The target is Holliday junction resolvase RusA-like endonuclease, from bacteria.

Target sequence: MARRPPPTHGPLFAPAPRRVVDELTVLLPVPPSANDLHSHGSGRPMRSDAYKAWIVAAGWRLQAQRPGRVPGAYILLLAVPEAETKADLDNLSKATSDLLQKHGVIDNDRKARRVVLDWHREHAELAATVRVVPPGVILESISPIWPRPGALEAA

Starting binder sequence: SKERRRKLKKKLKEQSKEAFDKAVKDLEDRFKNEGITEEEYKEELKRLKKEYKGMKKFIDRVIDDDR

Predicted structure:
Amino acid sequence: MARRPPPTHGPLFAPAPRRVVDELTVLLPVPPSANDLHSHGSGRPMRSDAYKAWIVAAGWRLQAQRPGRVPGAYILLLAVPEAETKADLDNLSKATSDLLQKHGVIDNDRKARRVVLDWHREHAELAATVRVVPPGVILESISPIWPRPGALEAA
Amino acid sequence: SKERRRKLKKKLKEQSKEAFDKAVKDLEDRFKNEGITEEEYKEELKRLKKEYKGMKKFIDRVIDDDR
């Protein structure tokens, strides 16, 4: 039998909608800044119209990239375009995580073990990387992105 | 407020339909160029239709949260 026979009736070993991967990166429009919850004279939180439009547009952008799925614990890395630097960082993390969860890329945002925000100059979009945290791994050396011993010496 | 929500729902559904129609056209172009089989075309079209239906339900749910 050939090691990779032609499919006759569909995938034999991966019937799930998304392939499981250890890491993925997607490009998304930057979520709207400021209050994604906006309610004048009311105590009830509501999504703004801009946020609702973003969810739809970013959802189709996400699906067009056909991402896999990272099950379980993960690290989320968000690279934010410098031109969009007035973004609400908490909103970026929440909006991106909610989108990824709703589309099945992550199981749920409670499984994030670390969220990292960084800047980039490459393009005008948000880059979201999801990377698995294997069972039993402790994310110890978080010292941090900055400053690190030796980081300045490598320059 | 209800009029605003109705207009937003319609706009988002139109946006989603445009994205769906583009995805279907791209799939048809791939099929005509013989990059994929008829079975692959039918499977992908079925997946696109499922995603389109899911997005319509999501748009309805998002707007209903304002109620």
């Amino acid at each position: 039998m050939a090691r990779r026979p032609p499919p006759t009736h569909g995938p034999l070993f991966a019937p799930a909608p998304r392939r499981v991967v250890d890491e993925l990166t997607v490009l998304l429009p930057v979520p709207p800044s400021a209050n994604d919850l906006h309610s004048h004279g009311s105590g009830r939180p509501m999504r703004s119209d801009a946020y609702k439009a973003w969810i739809v547009a970013a959802g189709w952008r996400l699906q067009a990239q056909r991402p896999g799925r990272v099950p379980g614990a993960y690290i989320l890395l968000l690279a934010v375009p410098e031109a969009e630097t007035k973004a609400d960082l908490d909103n970026l993390s929440k909006a991106t995580s909610d989108l990824l969860q709703k589309h099945g890329v992550i199981d749920n945002d409670r499984k994030a073990r670390r969220v990292v925000l960084d800047w980039h100059r490459e393009h005008a979009e948000l880059a979201a990387t999801v990377r698995v945290v294997p069972p039993g791994v402790i994310l110890e050396s978080i010292s941090p992105i900055w400053p690190r011993p030796g980081a300045l010496e490598a320059a | 407020s209800k009029e605003r929500r109705r207009k937003l729902k319609k706009k988002l559904k139109e946006q989603s339909k445009e994205a769906f129609d583009k995805a279907v056209k791209d799939l048809e172009d791939r099929f005509k160029n013989e990059g994929i089989t008829e079975e692959e075309y039918k499977e992908e079209l079925k997946r696109l239709k499922k995603e389109y239906k899911g997005m319509k339900k999501f748009i309805d749910r998002v707007i209903d949260d304002d109620r």

All structures and binding changes described here are computed predictions, and none has been confirmed by measurement.

## Design 1: Ala23Leu

Ala23Leu, in the binder's first helix, is predicted to strengthen binding greatly. The starting binder has no reliably modelled position on the target, whereas the mutant docks with Leu23 against target Trp60 and Ala64. The longer side chain probably reaches a hydrophobic surface that alanine cannot cover, giving the helix an anchor. This design becomes the reference.

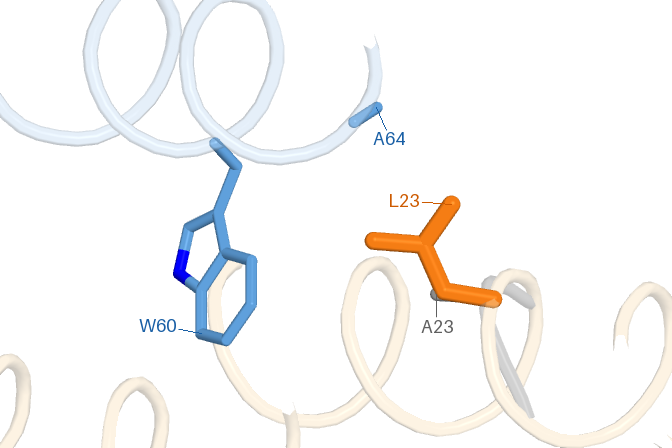
Ala23Leu beside target Trp60 and Ala64, with the old binder laid onto the new pose, the old side chain gray, the new one orange and target residues blue. Here and below, any dashes link polar atoms that lie close in one sampled model; the text counts only contacts that most of the models share.

## Design 2: Leu12Glu

The calculation strongly disfavors Leu12Glu, earlier in the same helix. In the reference, binder Leu12 lies against target Lys52, Ala53 and Val56; with glutamate, the binder no longer docks convincingly. A charged group probably suits this largely nonpolar patch poorly, even with a lysine nearby. Leu12 stays.

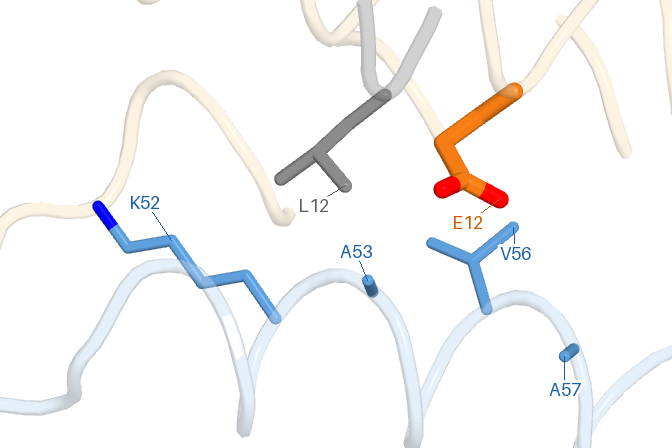
Leu12Glu with target Lys52, Ala53, Val56 and Ala57.

## Design 3: Leu12Gln

Leu12Gln is predicted to weaken binding sharply. Leucine's packing on target Lys52, Ala53 and Val56 again gives way to an uncertain pose. Since glutamine is neutral, the likelier problem in both mutants is the loss of a hydrophobic side chain, rather than charge alone. The reference is unchanged.

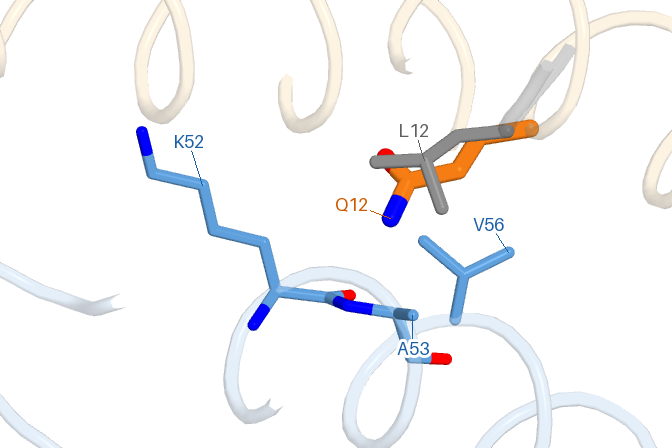
Leu12Gln with target Lys52, Ala53 and Val56.

## Design 4: Val62Leu

Val62Leu, late in the binder's second helix, is favored by the calculation. Valine rests on target Lys52, while leucine keeps that contact and also reaches target Arg47. Its extra length may let it cover the hydrocarbon stems of these basic residues, and leucine also suits helices better. Although binder Phe20 loses contact with target Trp60, the reference now carries Ala23Leu/Val62Leu.

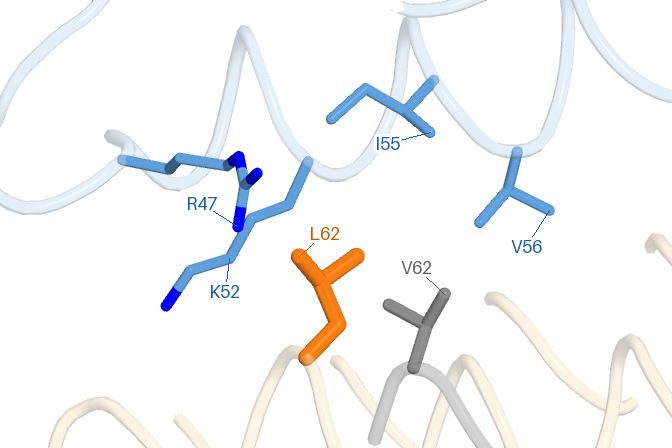
Val62Leu with target Arg47, Lys52, Ile55 and Val56.

## Design 5: Asp66Glu

Asp66Glu, at the end of the second helix, leaves predicted binding about the same. Aspartate packs on target Met46 and Lys52 and forms a salt bridge with the latter, while glutamate makes no lasting contact. These interactions therefore seem to contribute little. Asp66 is retained.

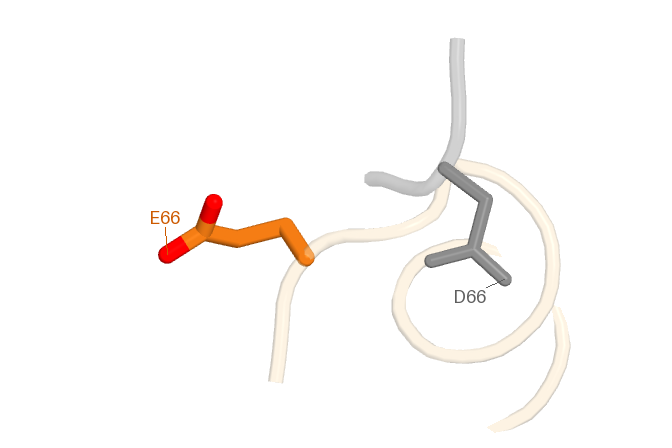
Asp66Glu, with the old binder laid onto the new pose and no target residue close enough to draw.

## Design 6: Glu51Phe

Glu51Phe, midway along the second helix, is predicted to strengthen binding. Glutamate packs only on target Gln63, whereas the ring nestles among target Phe13, Gly59, Trp60, Gln63 and His103. An aromatic group plausibly suits this ring-lined site, where glycine leaves room.

The pose also shifts. Binder Phe20 regains target Trp60, binder Met55 meets target Phe13, and binder Arg47 hydrogen-bonds to the backbone of target Gln63, so the benefit may extend beyond the ring itself. The reference becomes Ala23Leu/Glu51Phe/Val62Leu.

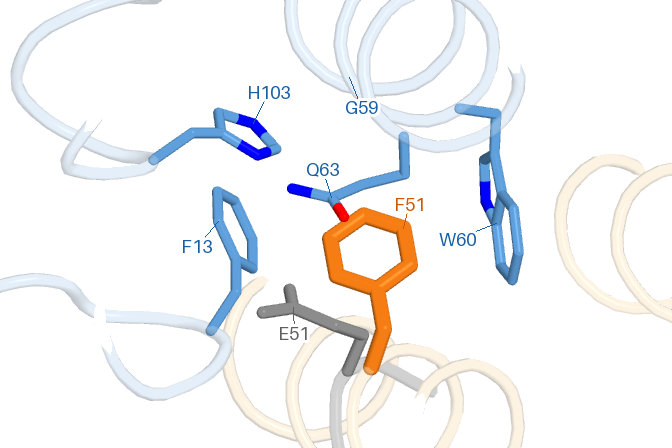
Glu51Phe with target Phe13, Gly59, Trp60, Gln63 and His103.

## Design 7: Asp65Glu

The calculation is essentially indifferent to Asp65Glu, near the end of the second helix. Aspartate grazes target Arg44, while glutamate forms a salt bridge with target Arg47. Binder Leu12 meanwhile loses contact with target Val56. The changes may offset each other, or the peripheral bridge may be worth little. The mutation is not kept.

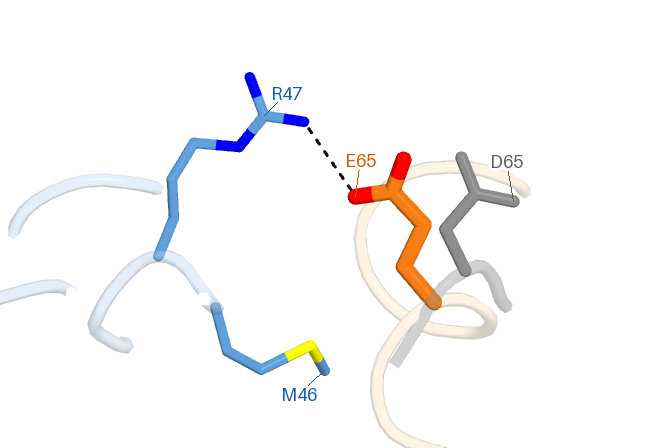
Asp65Glu with target Met46 and Arg47.

## Design 8: Arg67Gln

Arg67Gln, at the binder's C-terminus, has no clear effect on predicted binding. Arginine has no stable partner, and glutamine only brushes target Met46, while binder Lys50 comes away from target Pro15. The terminal residue appears too loosely engaged to matter, and the reference stands.

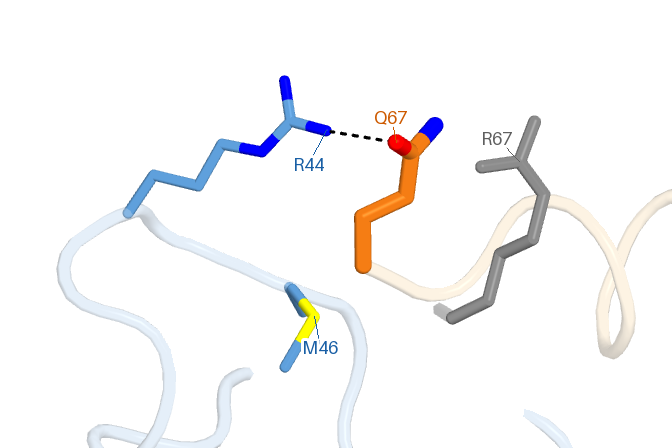
Arg67Gln near target Arg44 and Met46, with the old binder laid onto the new pose.

## Design 9: Phe31Tyr

Phe31Tyr, late in the first helix, is neutral in the calculation. Neither ring touches the target consistently, so the added hydroxyl has no evident partner there. Phe31 remains.

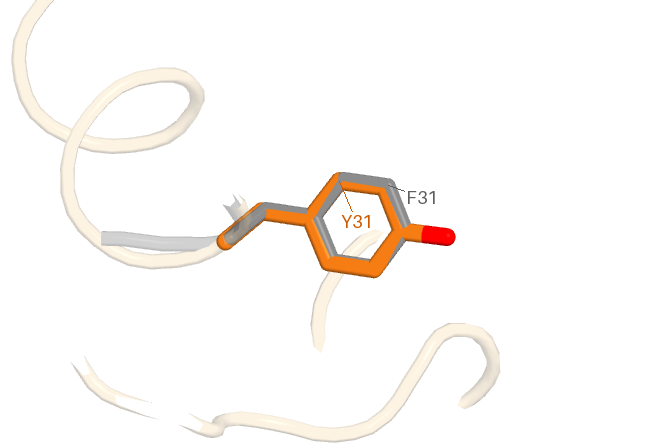
Phe31Tyr, with the old binder laid onto the new pose and no target residue within drawing range.

## Design 10: Gly54Ala

Predicted binding holds roughly steady with Gly54Ala, in the second helix. Glycine hardly reaches target Phe13, while alanine's methyl packs against it. Alanine also generally stabilizes helices, but neither feature yields a clear gain, and the mutation is set aside.

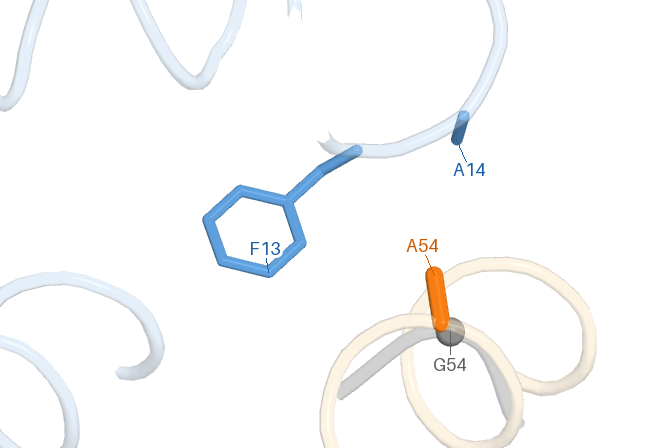
Gly54Ala with target Phe13 and Ala14.

## Design 11: Phe58Tyr

Phe58Tyr, one turn further along, is neither favored nor disfavored. Both rings pack on target Phe13, Ile55 and Lys102, which suggests that the ring does the work and the hydroxyl is simply tolerated. A salt bridge also appears between binder Glu43 and target Arg18. The reference keeps Phe58.

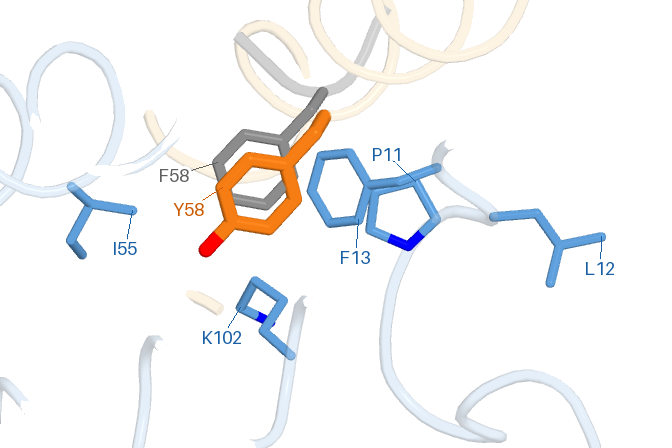
Phe58Tyr with target Pro11, Leu12, Phe13, Ile55 and Lys102.

## Design 12: Phe51Tyr

Phe51Tyr makes little difference to predicted binding. Tyrosine preserves the packing on target Phe13, Trp60, Gln63 and His103. It hydrogen-bonds to His103 and to the backbone of target Gly59, where phenylalanine only packed. Those bonds may just repay the cost of taking the hydroxyl out of water. Phe51 is carried forward.

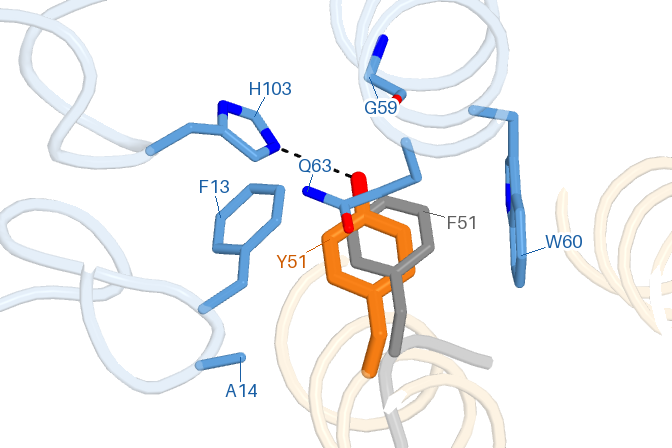
Phe51Tyr with target Phe13, Ala14, Gly59, Trp60, Gln63 and His103.

## Design 13: Ala19Trp

Ala19Trp, in the first helix, comes out about level with the reference in the calculation. Alanine already touches target Trp60, and tryptophan extends to target Arg61 as well. Elsewhere, binder Glu44, Phe51 and Phe58 lose contact with target Arg66, Gly59 and Lys102, respectively. The bulky ring seems to redistribute packing without improving it, and it is not adopted.

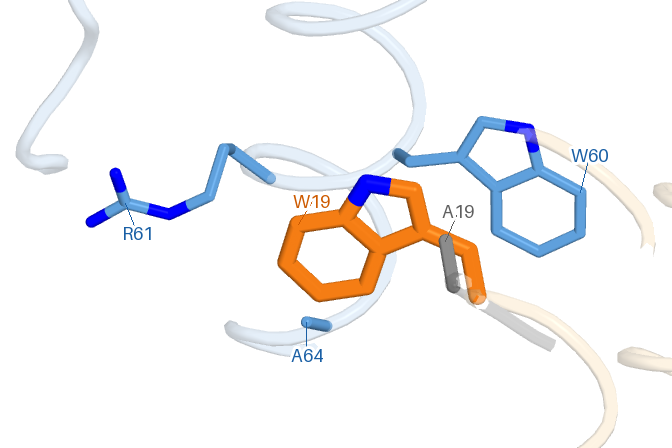
Ala19Trp with target Trp60, Arg61 and Ala64.

## Design 14: Arg61Glu

Arg61Glu reverses a charge on the binder's second helix and leaves predicted binding much as it was. Arginine has no persistent target contact, and glutamate merely skims target His9. The bridge from binder Glu43 to target Arg18 reappears, again without evident benefit. The binder keeps Arg61.

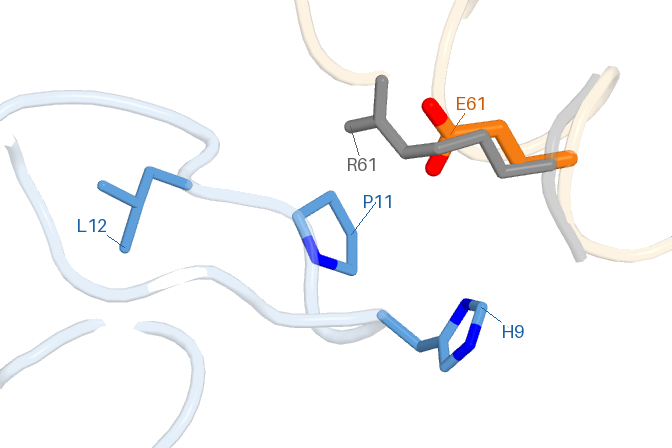
Arg61Glu with target His9, Pro11 and Leu12.

## Design 15: Arg30Ala

The calculation shows no real preference for or against Arg30Ala, in the first helix. Binder Arg30 lies close to the similarly charged target Arg66, while alanine makes no steady contact. Any repulsion removed is probably weak, perhaps because water screens it. The reference is retained.

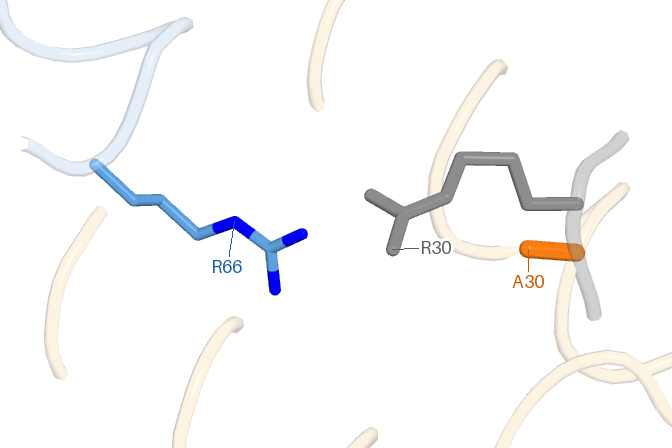
Arg30Ala with target Arg66.

## Design 16: Ala19Leu

With Ala19Leu, predicted binding is about unchanged. Leucine packs on target Trp60, as alanine does. Together with the tryptophan variant, this suggests that position 19 has room for bulk but little use for it, so Ala19 stays.

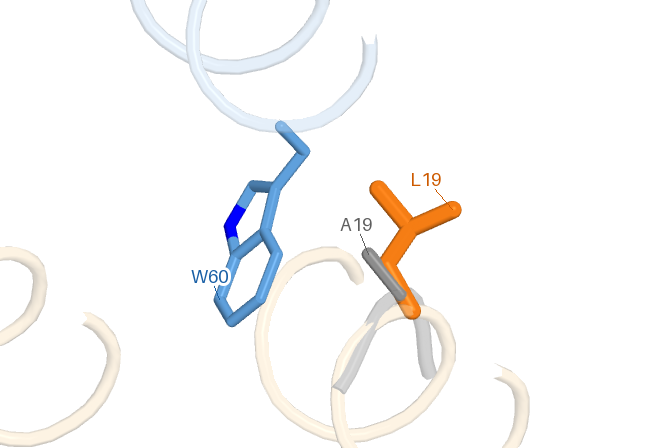
Ala19Leu with target Trp60.

## Design 17: Arg30Met

Arg30Met is neutral for predicted binding. Methionine removes the positive charge near target Arg66 but finds no lasting contact of its own. Binder Glu43 gains its bridge to target Arg18, and binder Leu12 loses target Val56. As with alanine, relieving the charge pairing appears to achieve little, and Arg30 remains.

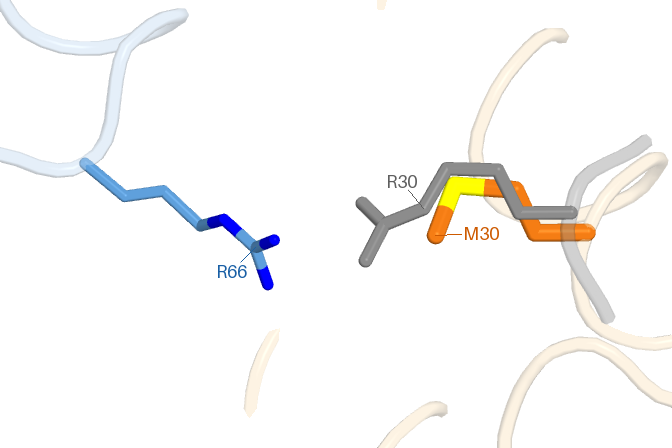
Arg30Met with target Arg66.

## Design 18: Leu8Glu

Leu8Glu, early in the first helix, is computed to bind about as well as the reference. Leucine packs on target Asp49; glutamate brings a like charge near it but forms a salt bridge with target Lys52, so repulsion and attraction may cancel.

Further along, binder Leu12 picks up target Lys52, and binder Gln15 packs on target Val56 and hydrogen-bonds to the backbone of target Ala53. Binder Ser16 stops packing on target Trp60. The mutation is not carried forward.

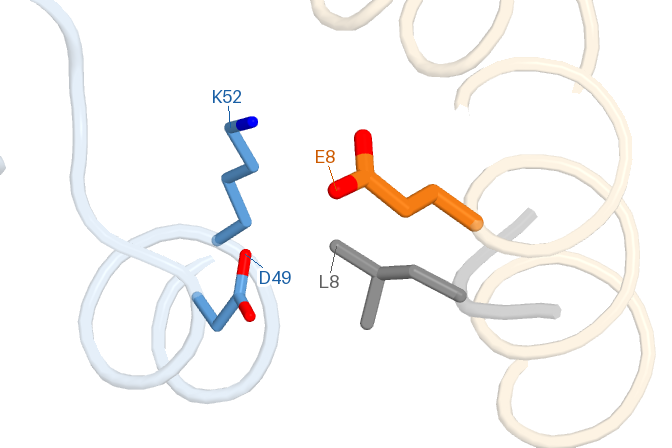
Leu8Glu with target Asp49 and Lys52.

## Design 19: Ile59Thr

Ile59Thr, in the second helix, produces no appreciable change in the calculation. Isoleucine packs on target Val56, which the smaller, more polar threonine scarcely reaches. Binder Leu12 and Met55 also cover Val56 in the reference, which may make this contact dispensable. Ile59 is kept.

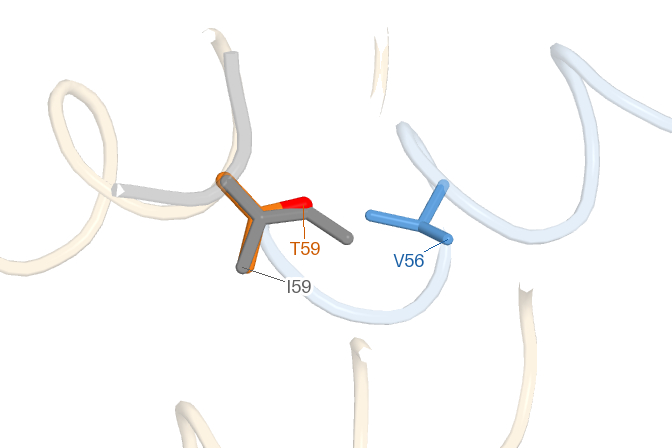
Ile59Thr with target Val56.

## Final design and target preferences

The best design overall is Ala23Leu/Glu51Phe/Val62Leu, from design 6. It has a confidently modelled interface and is predicted to bind far more strongly than the starting binder.

Final binder sequence: SKERRRKLKKKLKEQSKEAFDKLVKDLEDRFKNEGITEEEYKEELKRLKKFYKGMKKFIDRLIDDDR

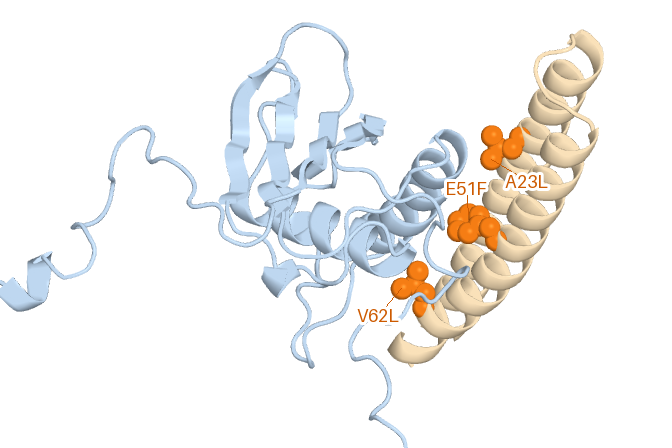
The whole final complex, with the target pale blue, the binder pale orange and side chains that differ from the start shown as orange spheres.

The predictions favor hydrophobic coverage of the target helix running through Lys52, Val56, Trp60 and Ala64. On the binder's first helix, they favor leucine at position 23, against target Trp60 and Ala64, and at position 12, against target Ala53 and Val56. Binder Ser16, Ala19, Phe20, Tyr52 and Met55 complete the packing around target Trp60.

On the second helix, the calculation favors an aromatic ring at position 51, either phenylalanine or tyrosine, among target Phe13, Gly59, Trp60, Gln63 and His103. Leucine is preferred to valine at position 62, beside target Arg47 and Lys52. Position 58 accepts either phenylalanine or tyrosine against target Phe13, Ile55 and Lys102.

The main things to avoid, according to the predictions, are glutamate or glutamine at binder position 12, alanine at 23 and glutamate at 51. Extra bulk at 19, added hydroxyls on rings, and the charge and salt-bridge changes tried around the edge of the interface are tolerated but bring no clear predicted gain.